A binder at this site had to fit a strand carrying both an acidic side chain and exposed backbone groups, with aromatic residues nearby and a basic residue in the adjoining loop. The target was a bacterial toxin from a toxin-antitoxin system, and the binder was a nanobody. All structures and binding effects described here were computed, and however reasonable they seem, none was measured.

Target sequence: MEFEFDSNKSAINKTKHGIDFIEAQKLWTDVNRIEISARTEDEARFLVIAKIADKHWSGVITYRNDKIRIISVRRSRNEEVKIYES

Starting nanobody: QVQLVESGGGLVQAGDSLRLACAASGIELRAYAIGWFRQAPGKEREYIARISFDGGDTYYADSVKGRYTISRDNAKNTAYLQMNSLKPEDTANYYCAASKIFSSKAGEEIYEYWGQGTQVTVSS

The predicted pose of the binder on its target:
Amino acid sequence: MEFEFDSNKSAINKTKHGIDFIEAQKLWTDVNRIEISARTEDEARFLVIAKIADKHWSGVITYRNDKIRIISVRRSRNEEVKIYES
Amino acid sequence: QVQLVESGGGLVQAGDSLRLACAASGIELRAYAIGWFRQAPGKEREYIARISFDGGDTYYADSVKGRYTISRDNAKNTAYLQMNSLKPEDTANYYCAASKIFSSKAGEEIYEYWGQGTQVTVSS
Repeated sequence: MEFEFDSNKSAINKTKHGIDFIEAQKLWTDVNRIEISARTEDEARFLVIAKIADKHWSGVITYRNDKIRIISVRRSRNEEVKIYES
Repeated sequence: QVQLVESGGGLVQAGDSLRLACAASGIELRAYAIGWFRQAPGKEREYIARISFDGGDTYYADSVKGRYTISRDNAKNTAYLQMNSLKPEDTANYYCAASKIFSSKAGEEIYEYWGQGTQVTVSS
């Protein structure tokens, strides 16, 4: 499993949301993670809902050239937590 | 109009291999996770295998693990199920299904679109 991301966006995400895109790769270690197709206009986007420790995170990603491109990551909203725990 | 059409079923002998295909129209499969299910006569439909949107993650039911391989070709809008070392107990109608959700634990309730099925019969 290979990841890619914009390093400047990763640093901004850390400041804004408390997680960078290196740490966010831990979402893929959660065997209970949920992936949801989000938008399909130009490039398919996916919402990944998963836990790191006791916290739920939601990441926006796309797939490029056999890599997972991380676009953004934030704490999950209540409705996303409900989807994960259902 | 969304259609999923399975093909590749038939009558084979125990130990043989078959490759099922699931061709989609009316949707772009790259936006969907794909599952394969089967139903033997008089039994409930059971989960067989599923594959993530890009093909990077696959899961299998214990009854077929090691013998079946799920794959997809998003450019051809098609998913596949390679079935090796077939047994008479694999005799069933095989269905493909598509969902906007990919999860390790989801059952058939998350699948929005279903094919009509293709029959696989394995004689001893």

Residues are numbered sequentially along each chain, without an antibody scheme. At the outset, the nanobody's K100 and F102 in CDR3 formed backbone hydrogen bonds with target S37 and E35, respectively, and A31 in CDR1 also bonded to S37. Replacements always refer to the nanobody, and each variant was compared with the working design, the best found up to that point.

F53V/S103Y was predicted to weaken binding greatly. F53 in CDR2 had rested against target E35, S37 and F46, while S103 in CDR3 only grazed target R33 and I34. The variant could not be placed reliably on the target, so its contacts offered no explanation.

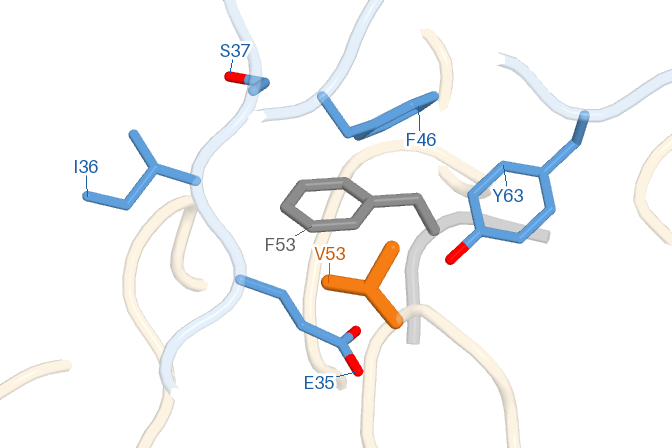
F53V near target E35, S37, F46 and Y63, with the old side chain gray, the new one orange and target residues blue. Only one of the repeated predictions is pictured each time, with dashes for its possible hydrogen bonds; the description keeps to bonds found in a majority of the models.

S52N, in CDR2, was predicted to strengthen binding. Serine had made no consistent contact, whereas asparagine hydrogen-bonded to target E35 and Y63. Its longer side chain, ending in an amide that can both donate and accept hydrogen bonds, probably reached partners that serine could not. This variant became the working design.

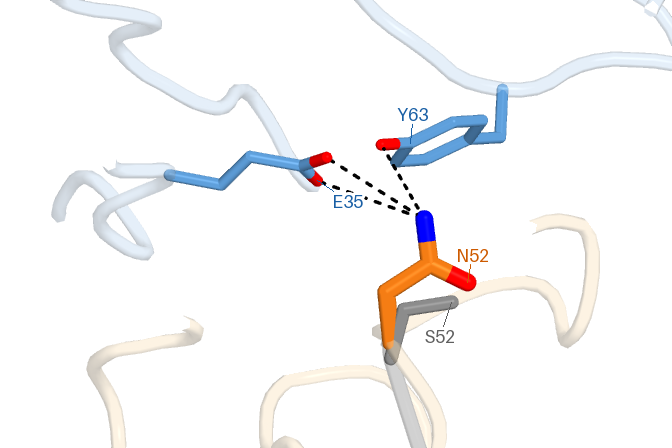
S52N beside target E35 and Y63.

With F53W/D54E, predicted binding was much weaker. Tryptophan kept the phenylalanine's contacts, which now included target Y63, and added a hydrogen bond to target E35. Glutamate lay against Y63 as aspartate had. These contacts did not account for the loss.

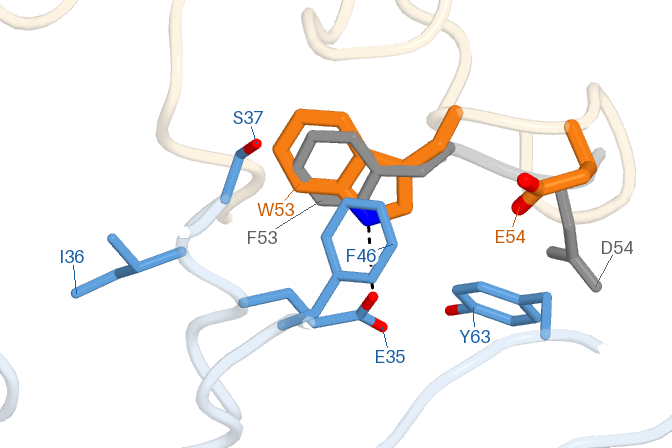
F53W/D54E among target E35, S37, F46 and Y63.

F53L/S103L was also expected to bind far more weakly. It removed the aromatic ring from beside target F46 and put a hydrophobic group at the lightly engaged position 103. No dependable binding arrangement emerged, and the two effects could not be separated.

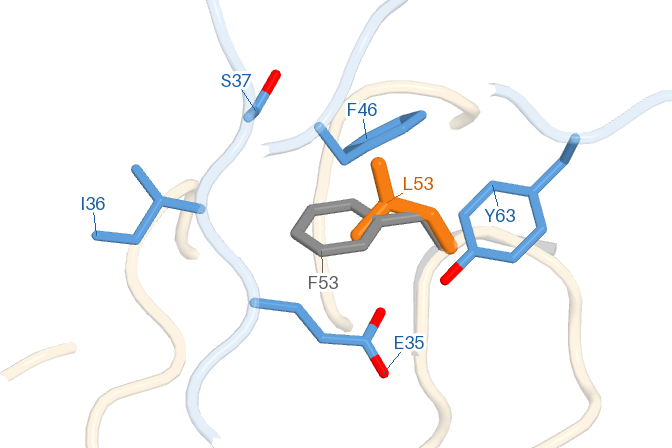
F53L, laid onto the earlier design's pose, near target E35, S37, F46 and Y63.

The CDR3 pair I101H/K105F brought a large predicted loss of binding. I101 had only brushed target residues I34 to I36, while K105 had lain against target N32 and hydrogen-bonded to the backbone of Y84. A phenylalanine side chain cannot donate such a bond, but the variant's position was too uncertain to establish a cause.

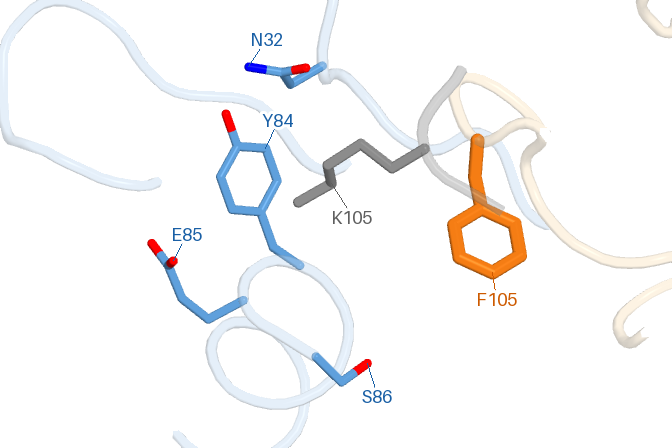
K105F, laid onto the earlier design's pose, near target N32 and Y84.

D54S/K105R was predicted to bind more tightly. Serine preserved the contact with target Y63, although nanobody F53 lost its own. Arginine kept the lysine's interactions and added hydrogen bonds to the side chain and backbone of target N32. Its broad guanidinium group plausibly suited this polar loop, though removing the charge at 54 may also have helped. Both replacements were carried forward.

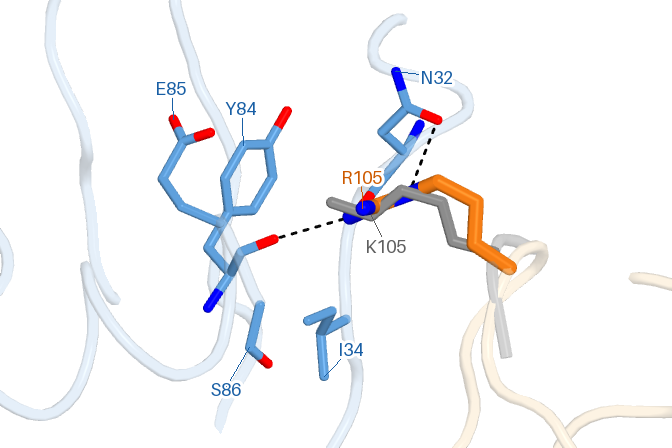
K105R beside target N32 and Y84.

N52S/F53R weakened predicted binding sharply. It withdrew the amide that had bonded to target E35 and Y63 and put a flexible, charged chain in place of the ring. The modelled complex was too uncertain to show what either new residue did.

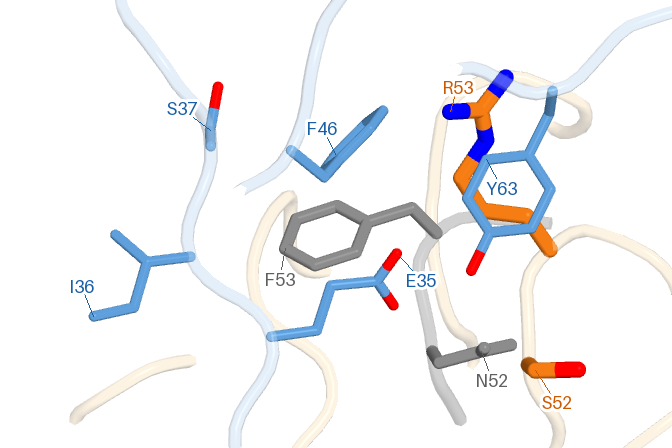
N52S/F53R near target E35, F46 and Y63.

D57E/F102Y left predicted binding about the same. In CDR2, glutamate retained the salt bridge to target R33 without aspartate's close approach to the like-charged E35. Tyrosine kept the backbone bond to E35 but no longer packed against it, and nanobody R105 lost its bond to the side chain of target N32. Gains and losses may have cancelled, and the pair was not retained.

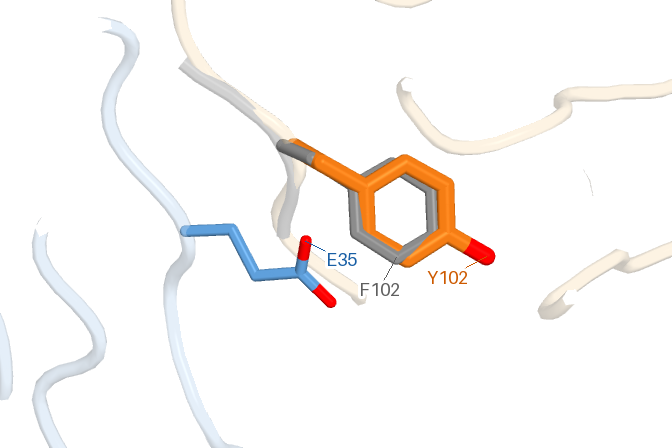
F102Y beside target E35.

For F53V/S54W, the prediction was far weaker binding. The pair shrank the residue facing target F46 and greatly enlarged the one facing Y63. With no trustworthy placement of the nanobody, the new contacts remained unknown.

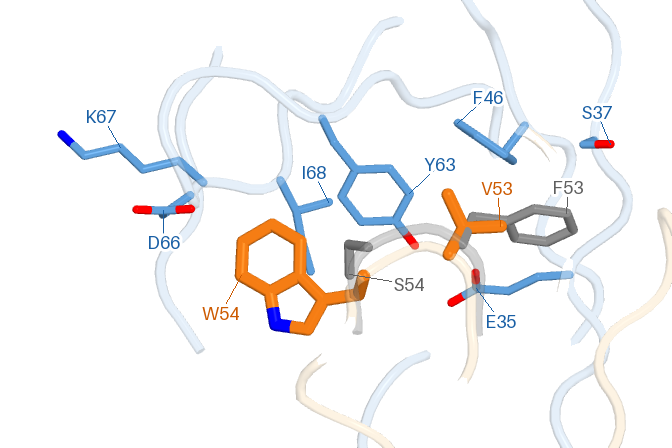
F53V/S54W near target E35, F46, Y63 and D66 to I68.

A31L/K100L made little difference to predicted binding. Both positions kept their backbone bonds to target S37, both leucines reached target R39, and L31 also touched A44. The added contact brought no evident benefit, and the working design stood.

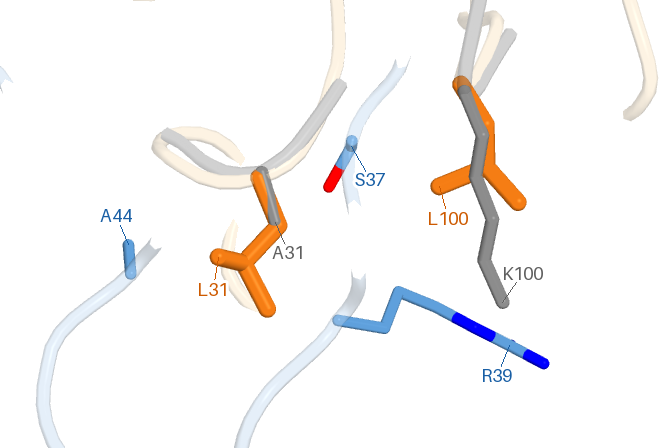
A31L/K100L beside target S37, R39 and A44.

F53V alone was predicted to weaken binding greatly. Valine touched target F46 and Y63 but gave up E35 and S37, and nanobody F102 also stopped packing against E35. A short, branched side chain apparently could not cover the strand as the flat ring had. This replacement could have been enough to explain the earlier pairs containing it.

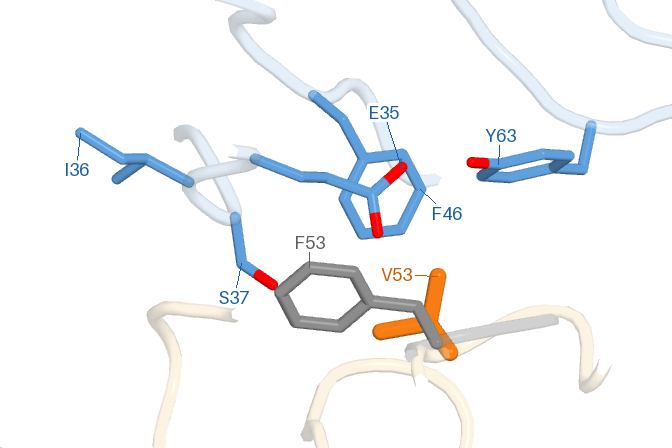
F53V among target E35, S37, F46 and Y63.

D57T/S104R was predicted to strengthen binding. Threonine exchanged the salt bridge with target R33 for a hydrogen bond and removed a negative charge from beside target E35. In CDR3, serine's bond to the backbone of target V31 gave way to an arginine bond to N32. Reduced repulsion, the new bond or both may have been responsible, and the pair entered the working design.

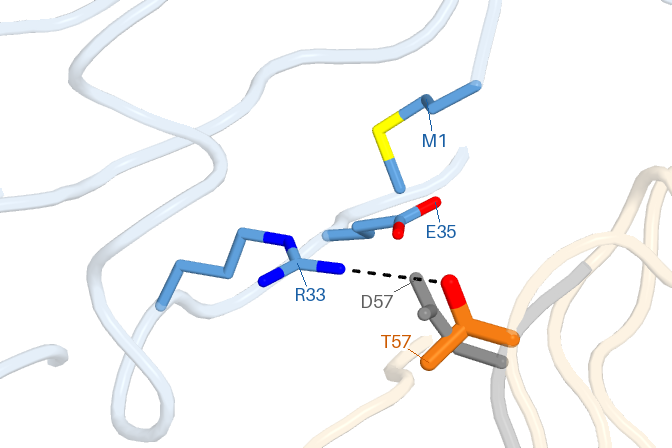
D57T beside target M1, R33 and E35.

K100S/R104S was expected to bind more weakly. S100 kept the backbone bond to target S37 but lost the packing supplied by the longer lysine. Position 104 switched from target N32 back to V31, and nanobody N52 lost its bond to target Y63. Either shortening could have contributed.

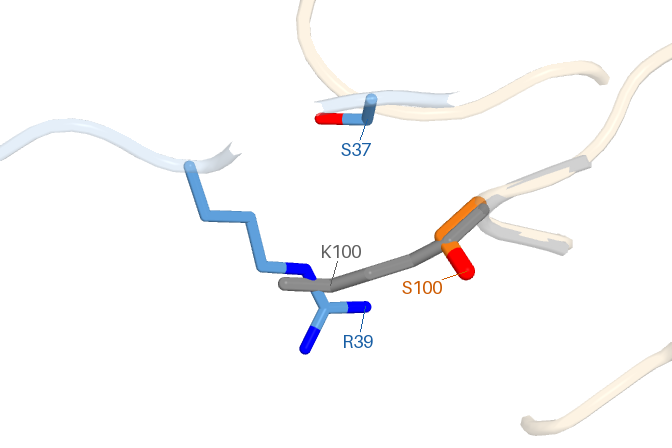
K100S near target S37 and R39.

N52S/R104S likewise weakened predicted binding. S52 merely grazed target E35, without the asparagine's bonds to E35 and Y63, and S104 again bonded to V31 in place of N32. A new contact between nanobody F53 and target I36 evidently did not compensate.

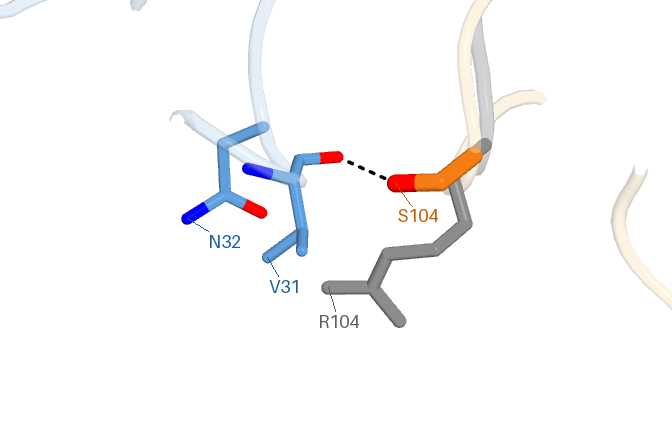
R104S beside target V31 and N32.

R30P/F53L produced a steep fall in predicted binding. Position 30 in CDR1 hardly met target F46 as either residue. Leucine held on to target S37 and F46 but lost E35, while the bonds from nanobody N52 to Y63 and from R104 to N32 disappeared.

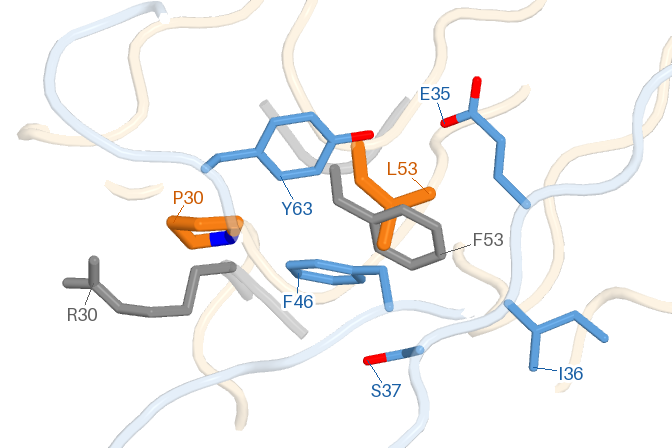
R30P/F53L near target E35, S37, F46 and Y63.

F53L by itself was also predicted to bind far more weakly. The contact with target E35 was again missing, as was the bond from nanobody N52 to target Y63. Hydrophobicity alone thus seemed insufficient at 53, where the ring's shape may also have supported its neighbour.

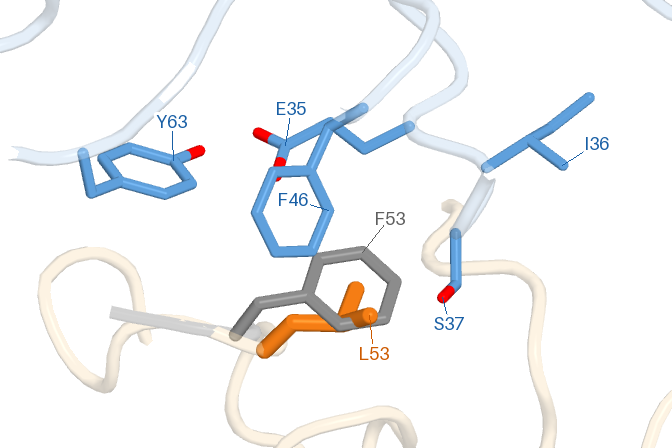
F53L among target E35, S37, F46 and Y63.

F53H was predicted to weaken binding, though less severely than valine or leucine had. Histidine stayed against target E35 and F46 but lost S37. A smaller, more polar ring appeared to be a partial substitute for phenylalanine.

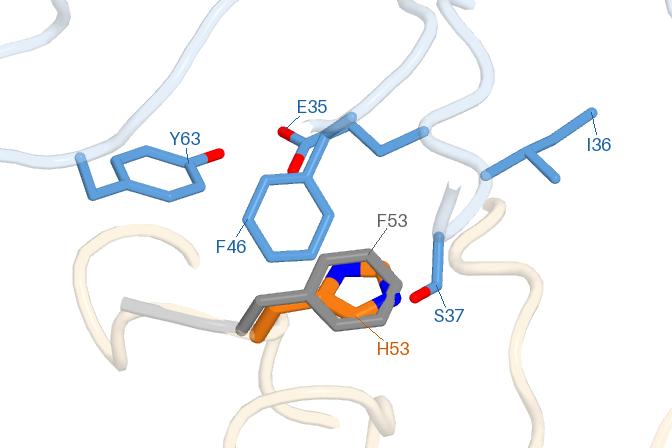
F53H among target E35, S37, F46 and Y63.

Reverting N52S alone gave weaker predicted binding. The hydrogen bonds to target E35 and Y63 were replaced by a glancing contact with E35, supporting the inference that the amide's reach mattered. It also meant that the loss with N52S/R104S could not be assigned to position 104.

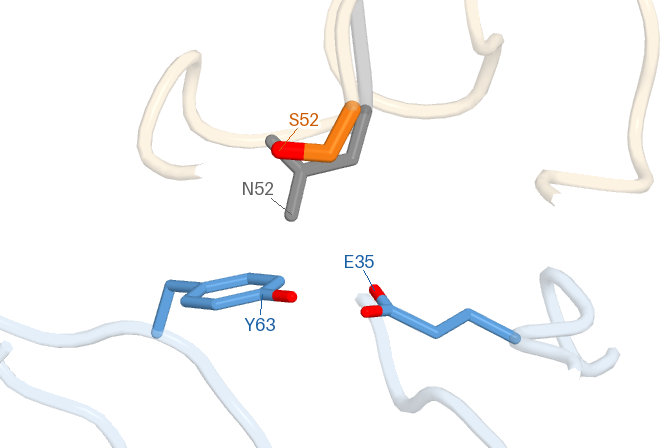
N52S beside target E35 and Y63.

The best design overall carried S52N/D54S/D57T/S104R/K105R. It was predicted to bind much more tightly than the starting nanobody, and its interface was modelled with confidence.

Final nanobody: QVQLVESGGGLVQAGDSLRLACAASGIELRAYAIGWFRQAPGKEREYIARINFSGGTTYYADSVKGRYTISRDNAKNTAYLQMNSLKPEDTANYYCAASKIFSRRAGEEIYEYWGQGTQVTVSS

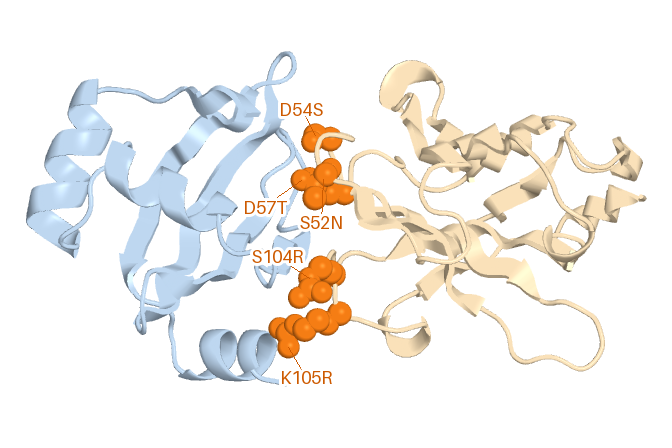
The final complex, with the target pale blue, the nanobody pale orange and side chains that differ from the start as orange spheres.

For this target, the predictions favored a nanobody that held the E35 to S37 strand through backbone bonds from positions 31, 100 and 102, which survived the side-chain changes tried there. The clearest preferences were for phenylalanine at 53, lying across target E35, S37 and F46, and asparagine at 52, bridging target E35 and Y63. The predictions also favored small, neutral polar residues at 54 and 57, facing target Y63 and R33, and arginines at 104 and 105, reaching target N32 and the Y84 backbone, although these gains came only in pairs. They argued against shortening residue 52 to serine and, above all, against replacing F53, since every variant that did so was predicted to bind more weakly.